Scientist: The target is UPF0237 protein RUM_06200: MRAVVTVIGKDNVGILHQVSGICAEYRANVIEVTQSVLQDLFAMIMLVDISAMTTDFAVLSDRMNQLGEELGLSIHTMHEDIFNSMHRI

The starting antibody Fv, numbered sequentially along its heavy (H:) and light (L:) chains, is: VH: EVQLQQSGPELVKPGASVKMSCKASGYSFIVSNMHWVKQKPGQGLEWIGFISLFFDSIKYNEKFKGKATLTSDKSSSTAYMELSSLTSKDSAVYYCARTDIERPRMDYWGQGTTLTVSS VL: DVLMTQTPLSLPVSLGDQASISCRSSQSLLISGEVNILEWYLQKPGQSPKLLIYKASNRASGVPDRFSGSGSGTDFTLKISRVEAEDLGVYYCFQHYSSPLTFGGGTKLEIK

In silico complex, binder last:
């Protein structure tokens, strides 16, 4: 089972480190990172294997949203299949 | 205030091509997909395809391969659809609709572009 | 292709009535046993479609709570608890579980 973490907002130092740090805390394995920067806009899509995660999906999702609020970024977590249904079909 | 402003109505002859536009504002265009949807007069909705601005990729409904060509211009936040070899069957209203990478649902739609193909 | 079948095709109601619209898909839209990749749209006369419901039961921003979506797998229902004049138009269900993305044929909600 895999999840997608999306990060959008003004570019800051250490965004990737902090997002991946939450993944490591829950033993969620980062599989792929795609990011793009246009002027001041930062966008990152992180594919994460959550099959061996130490908590449930809702806990990961809430923690990522909380990080977004702390950093002034929009951070969302969804199941890979939901993401793919409109982006990679 | 997300807005999708589509180009004006088109009246064209059979055999011609037409290129219509969908200008986006009020959100980050490059982290979105732009979908195109056809509606013939008095009929339902038919999905044509989308262009992903983040992944630089395009997906077509097989029925529209060879008919529709999707492109974009990121610097102007504008998506385009070109319809080729037009016939009366192509007469319809065409909508653009966006999704973004956070919300995979078509939450904002353009006003539609009416295409009339007549001899 | 996933076929989306809506019933009824036309639904005449009086203001204040409850309305119920059915959508049936030719295959399950359920992902991971939890999430249905099913949306409901309303197209009012002369307007573009507008998102009402996503994931079968979640109301989009600004959508009144008199709208509710339910169902799972292949059978889905949109209910309007108290129909108002602004609710009139054509309702479409929509799947984005598999390509091509497909809409139902529509249900026209109209006043008796």
């Amino acid at each position: 089972m895999r999840a997608v973490v999306t990060v959008i907002g003004k570019d800051n130092v250490g965004i990737l480190h902090q997002v991946s740090g939450i993944c490591a805390e829950y033993r969620a394995n980062v599989i792929e990172v795609t990011q793009s920067v246009l002027q001041d806009l930062f966008a990152m899509i992180m594919l994460v294997d959550i099959s061996a995660m130490t908590t449930d999906f809702a806990v990961l999702s809430d923690r990522m949203n909380q990080l977004g609020e702390e950093l002034g970024l929009s951070i969302h977590t969804m199941h890979e299949d939901i993401f793919n249904s409109m982006h990679r079909i | 205030e997300v807005q999708l402003q589509q180009s004006g109505p088109e009246l064209v002859k059979p055999g011609a091509s037409v290129k219509m536009s969908c200008k986006a504002s009020g959100y980050s265009f490059i982290v979105s997909n732009m979908h195109w949807v056809k509606q013939k007069p008095g009929q339902g909705l038919e999905w044509i395809g989308f262009i992903s601005l983040f992944f630089d990729s395009i997906k077509y409904n097989e029925k529209f391969k060879g008919k529709a060509t999707l492109t974009s211009d990121k610097s102007s936040s504008t998506a385009y659809m070109e319809l080729s070899s037009l016939t009366s069957k192509d007469s319809a209203v065409y909508y653009c609709a966006r999704t973004d990478i956070e919300r995979p649902r078509m939450d904002y739609w353009g006003q539609g572009t009416t295409l009339t193909v007549s001899s | 292709d996933v076929l989306m079948t809506q019933t009824p095709l036309s639904l005449p109601v009086s203001l204040g009535d409850q309305a119920s619209i059915s959508c049936r898909s030719s295959q399950s839209l359920l992902i991971s046993g939890e999430v249905n990749i099913l949306e409901w749209y309303l197209q009012k006369p002369g307007q573009s479609p507008k998102l009402l419901i996503y994931k079968a039961s979640n109301r989009a921003s600004g959508v009144p709570d008199r709208f509710s979506g339910s169902g799972s797998g292949t059978d889905f229902t949109l209910k309007i608890s108290r129909v108002e004049a602004e609710d009139l138009g054509v309702y479409y269900c929509f799947q984005h579980y598999s390509s091509p993305l497909t809409f139902g044929g529509g249900t026209k909600l109209e006043i008796k």

Colleague: All structures and binding changes here are computed predictions, not observations.

Scientist: Does H:R103T+L:H96Q gain or lose affinity against the start?

Colleague: Neither; predicted affinity is conserved. L:Q96 hydrogen-bonds to target S85 through its backbone but gives up the histidine's packing on S85 and M86, while H:T103 only grazes M86. The start remains the working design.

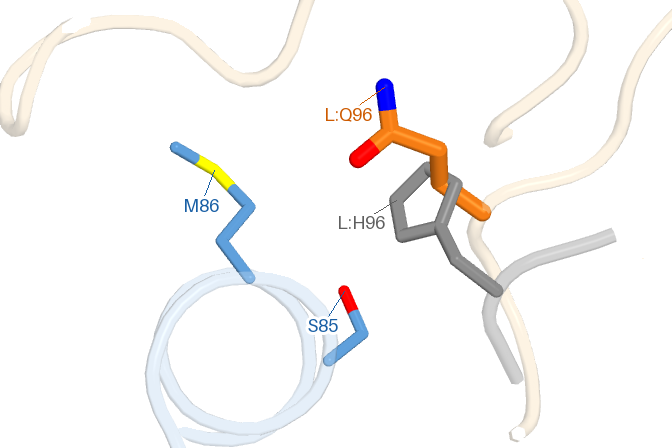
L:H96Q beside target S85 and M86, with the old side chain gray, the new one orange and target residues blue. Only one of the repeated predictions is pictured each time, with dashes for its possible hydrogen bonds; only those that persist from model to model count as bonds in the text.

Scientist: Is H:E102Q+L:S32R a gain or a loss?

Colleague: A predicted gain, so both replacements are kept. H:E102 hydrogen-bonds to target S74 and H76; the glutamine bonds to both backbone and side chain of T6 and S74. An amide donates as well as accepts hydrogen bonds, which may suit these strands. L:R32 also reaches target M1 and bonds to H79, so neither replacement earns sole credit.

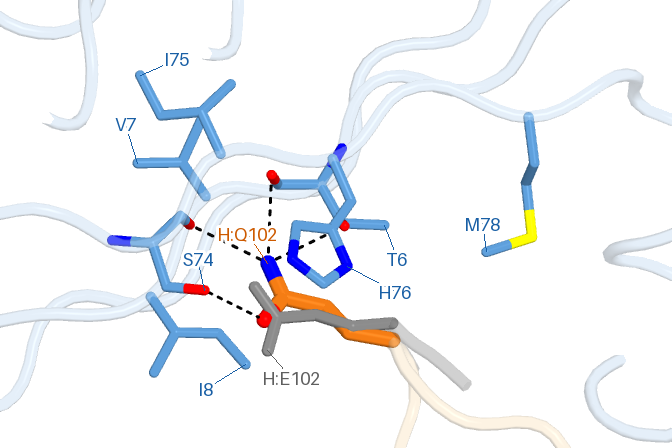
H:E102Q among target T6, I8, S74 and H76.

Scientist: What does H:I58V+H:K59G do to binding?

Colleague: It leaves modelled binding essentially unchanged and is not kept. Position H:58 has no stable contact either way. Glycine gives up most of the lysine's packing on target I89, suggesting that contact matters little.

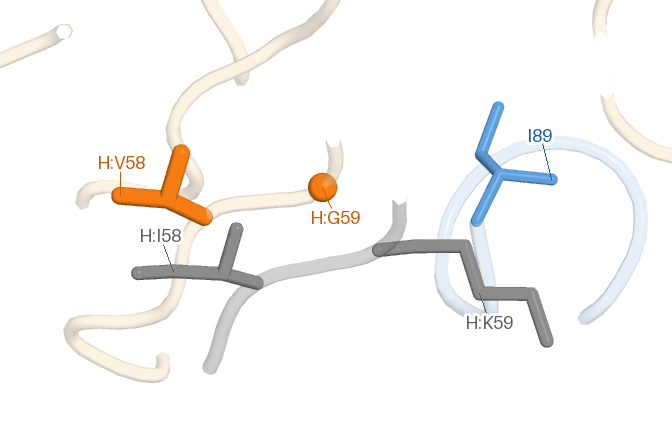
H:I58V+H:K59G with target I89.

Scientist: Is H:S28W+H:F55W worse than the working design?

Colleague: No, it is predicted to be equivalent. H:W28 spreads over target I8, G9 and L41, where serine only brushes L41. H:W55 retains I45 and R88 but loses F83. The added bulk brings no net benefit, and the working design stands.

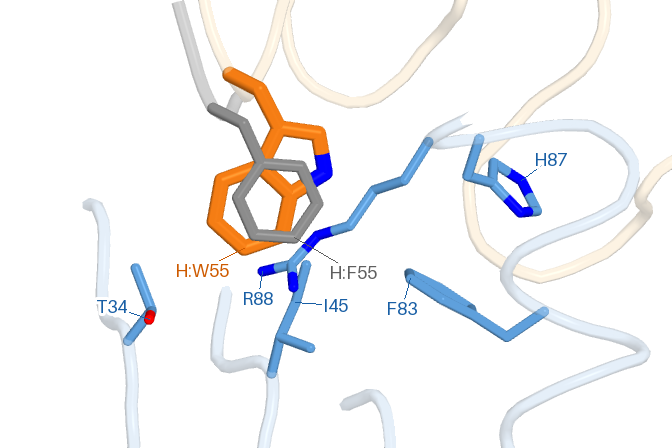
H:F55W near target I45, F83 and R88.

Scientist: Is H:S52N likely to harm binding?

Colleague: No, it is expected to help, and it carries forward. Serine hardly reaches target H87, whereas the longer asparagine hydrogen-bonds to its backbone. That bond plausibly explains the gain, though other contacts shift too: H:I101, for instance, trades target I8 for F83.

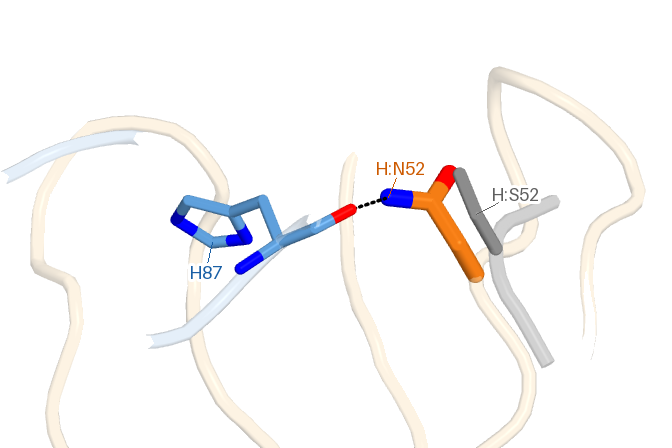
H:S52N beside target H87.

Scientist: Does H:Q102K+H:P104G gain or lose affinity?

Colleague: It loses a great deal of predicted affinity and is dropped. No reliable bound structure emerges, so the new contacts are unknown. Lysine probably cannot reproduce glutamine's bonds to target T6 and S74, while glycine removes the proline resting on M86 and may loosen CDR-H3. Either could be responsible.

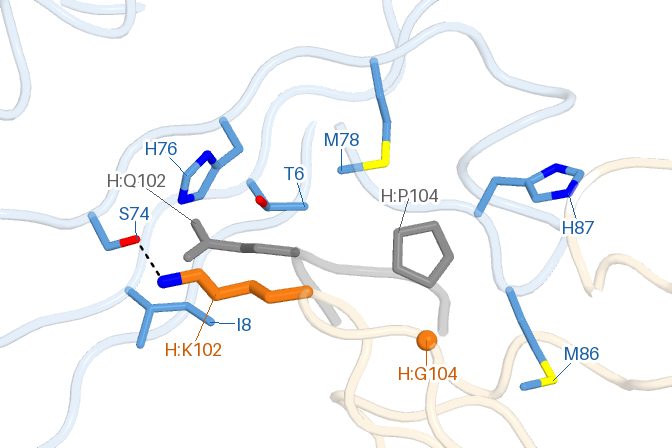
H:Q102K+H:P104G with target T6, S74, M78 and M86.

Scientist: Is H:Q102Y+L:I37K a gain or a loss, in your view?

Colleague: Seemingly a large loss in the predictions, again without a trustworthy pose, so neither is kept. Tyrosine may be too bulky for the glutamine's site, and lysine puts a charge where L:I37 skims target I82 and S85. Their effects cannot be separated.

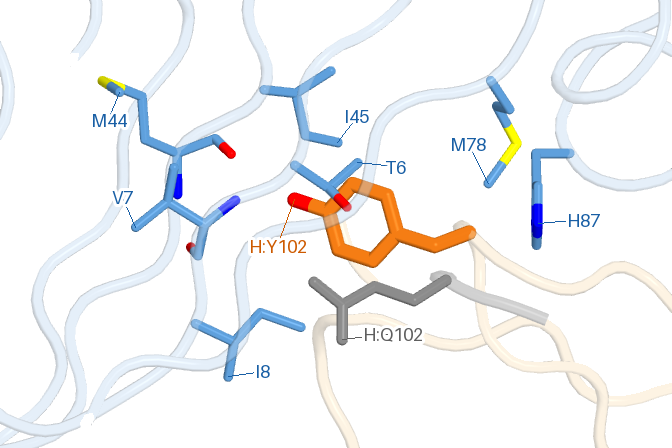
H:Q102Y laid onto the working design's pose, near target T6, I8, I45 and M78.

Scientist: Explain what H:N33S+H:T99V does to binding.

Colleague: It enhances predicted binding, and both join the working design. The smaller H:S33 keeps the hydrogen bonds to target H87 and the M86 backbone. H:V99 packs against both residues, where threonine meets only M86. Nearby, H:H35 gains a bond to the M86 backbone and H:N52 one to H87. Together, the replacements may seat this target segment more snugly.

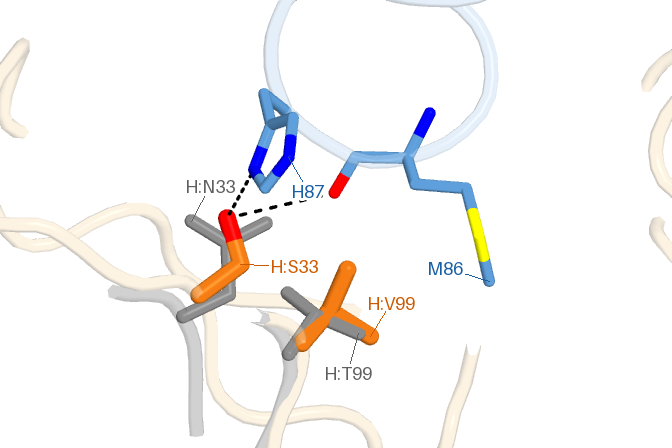
H:N33S+H:T99V around target M86 and H87.

Scientist: Is L:E34D+L:I37V worse at binding?

Colleague: No, it is computed to be better, and both are kept. L:D34 hydrogen-bonds to target H79, which glutamate scarcely contacts, and L:I31 gains packing there. L:V37 lies against target I82 just as isoleucine does. The H79 contacts are a plausible cause, but neither replacement is tested alone.

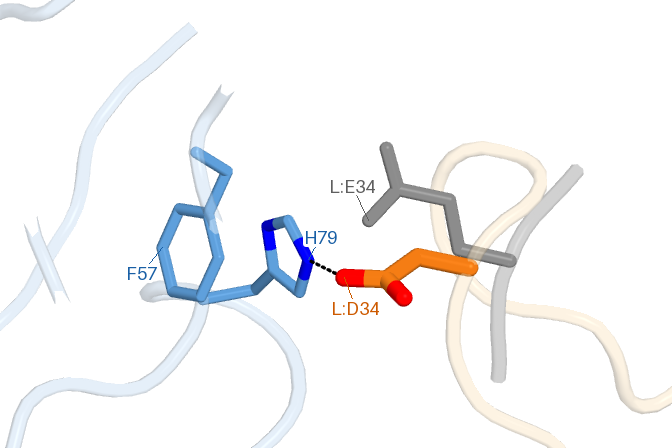
L:E34D with target F57 and H79.

Scientist: Is L:L101S likely to be harmful?

Colleague: No, the prediction is neutral. Leucine only brushes target S85 and M86, and serine makes no lasting contact, so there seems little to lose. Leucine stays.

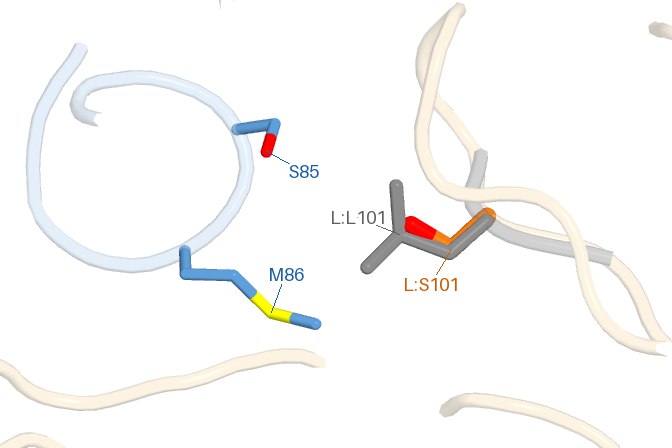
L:L101S near target S85 and M86.

Scientist: Does H:D100S+L:E39R gain or lose affinity?

Colleague: It loses predicted affinity heavily and is discarded. H:S100 keeps the aspartate's backbone bond to target H87, and L:R39 grazes M86 where glutamate has no stable contact. Elsewhere, H:S57 loses its bond to the H87 backbone, H:I101 leaves target I8, and L:I31 leaves H79. These changes only partly explain so large a loss; removing acidic residues and adding arginine may disturb the antibody's loops.

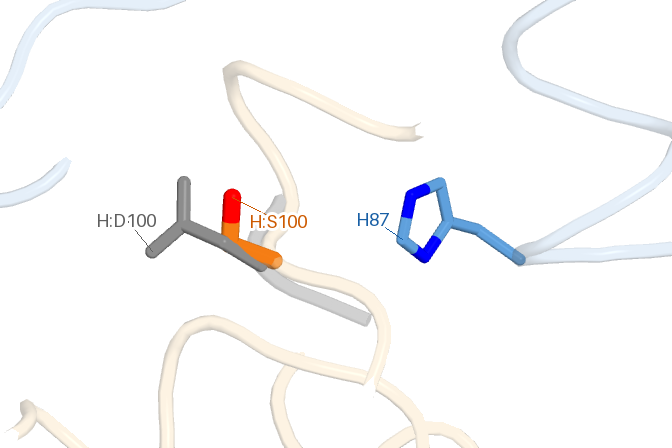
H:D100S beside target H87.

Scientist: Is H:S28R a gain or a loss?

Colleague: Seemingly neither; the predictions make it a wash. Arginine rests on target L41 more fully than serine, and H:I30 joins it, but this patch appears to contribute little. Serine stays.

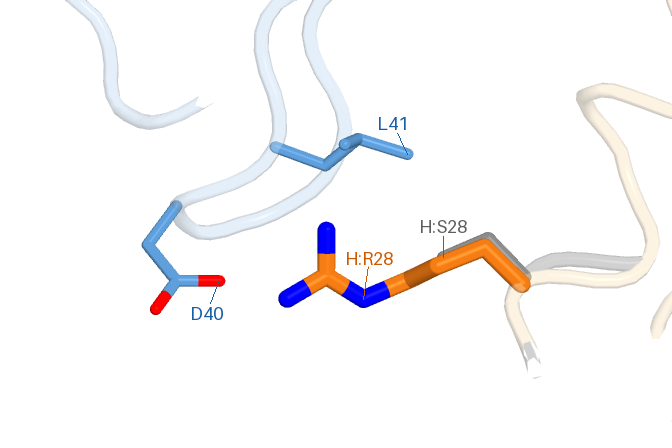
H:S28R near target D40 and L41.

Scientist: What does H:F55Y+L:E39Q do to binding?

Colleague: It leaves predicted binding about the same, so neither is adopted. Tyrosine preserves phenylalanine's packing against target T34, I45, F83 and R88. Neither residue at L:39 steadily contacts the target, and the negative charge there looks dispensable.

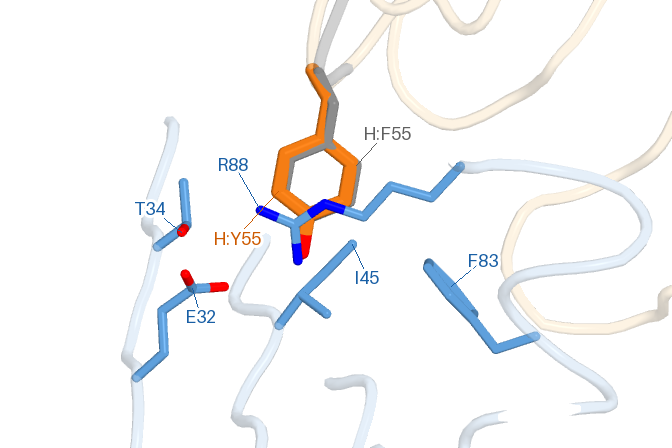
H:F55Y among target T34, I45, F83 and R88.

Scientist: Is H:S28Y worse than the working design?

Colleague: No, it is modelled as equivalent, and serine remains. Tyrosine adds packing on target L41 and a hydrogen bond to D40, which may merely replace bonds to water.

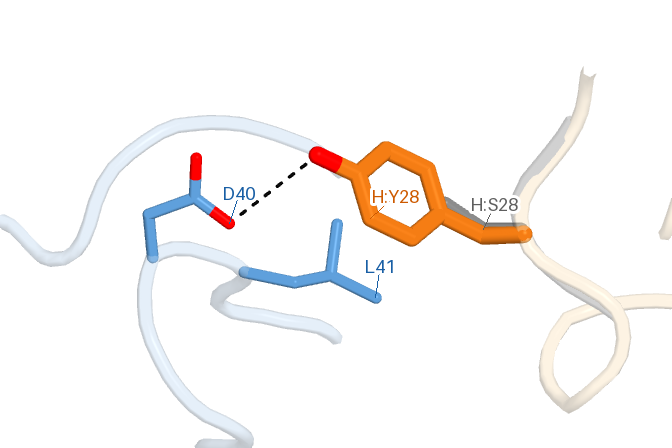
H:S28Y beside target D40 and L41.

Scientist: Is H:F55L+L:L101R likely to harm binding?

Colleague: Yes, it is predicted to be harmful and is set aside. The contacts do not explain why: H:L55 meets the same target residues as phenylalanine, and L:R101 adds bonds to the backbone of target N84, S85 and I89. Losing the aromatic ring or partly burying a charge might outweigh those bonds.

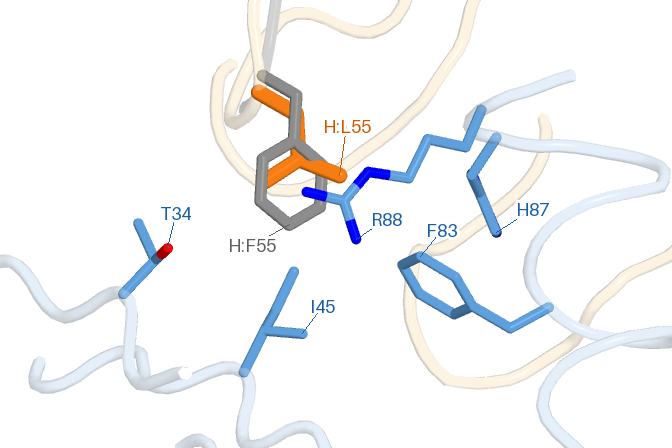
H:F55L among target T34, I45, F83 and R88.

Scientist: Does H:F54L+H:F55D gain or lose affinity?

Colleague: It loses predicted affinity and is not kept. H:F54 covers target T34, Q35, S36, A43 and I45, whereas leucine retains only I45. H:D55 loses all the phenylalanine's packing, and hydrogen bonds around target M86 and H87 shift or vanish. This surface probably prefers broad rings to smaller or charged side chains.

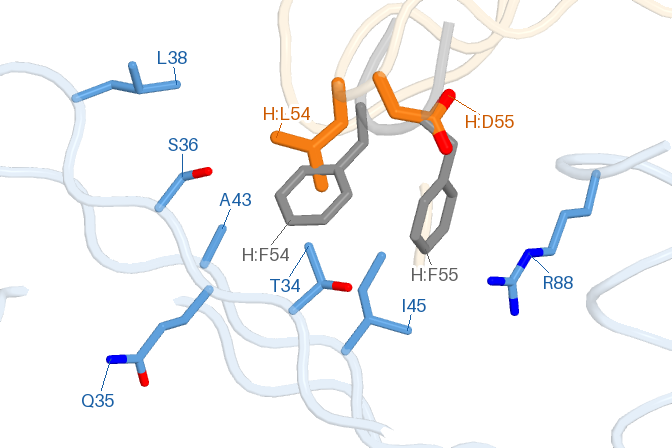
H:F54L+H:F55D with target T34, S36, A43, I45 and R88.

Scientist: Which design is best overall?

Colleague: The one carrying H:N33S+H:S52N+H:T99V+H:E102Q+L:S32R+L:E34D+L:I37V. It is predicted to bind far better than the start, with a confidently modelled interface. Its sequence is: VH: EVQLQQSGPELVKPGASVKMSCKASGYSFIVSSMHWVKQKPGQGLEWIGFINLFFDSIKYNEKFKGKATLTSDKSSSTAYMELSSLTSKDSAVYYCARVDIQRPRMDYWGQGTTLTVSS VL: DVLMTQTPLSLPVSLGDQASISCRSSQSLLIRGDVNVLEWYLQKPGQSPKLLIYKASNRASGVPDRFSGSGSGTDFTLKISRVEAEDLGVYYCFQHYSSPLTFGGGTKLEIK

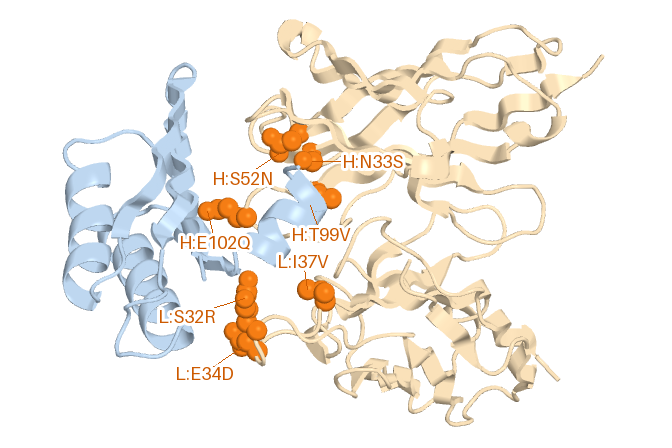
The whole final complex, with the target pale blue, the binder pale orange and side chains that differ from the start as orange spheres.

Scientist: What does this target want from a binder?

Colleague: The predictions favor surrounding target M86 and H87 with hydrogen-bonding partners at H:S33, H:H35, H:N52 and H:S57, backed by nonpolar H:F50 and H:V99. They favor an amide at H:102 facing target T6 and S74, and aromatic rings at H:54 and H:55 with hydrophobic H:I101 around target I45. On the light chain, they favor L:R32 and L:D34 near target H79, and aliphatic side chains against I82.

Larger residues at H:28 add contacts without predicted benefit. The combinations to avoid put lysine or tyrosine at H:102, remove the rings at H:54 or H:55, or pair H:D100S with L:E39R. Each of those predicted losses comes from paired replacements, so the blame on any single residue remains an inference.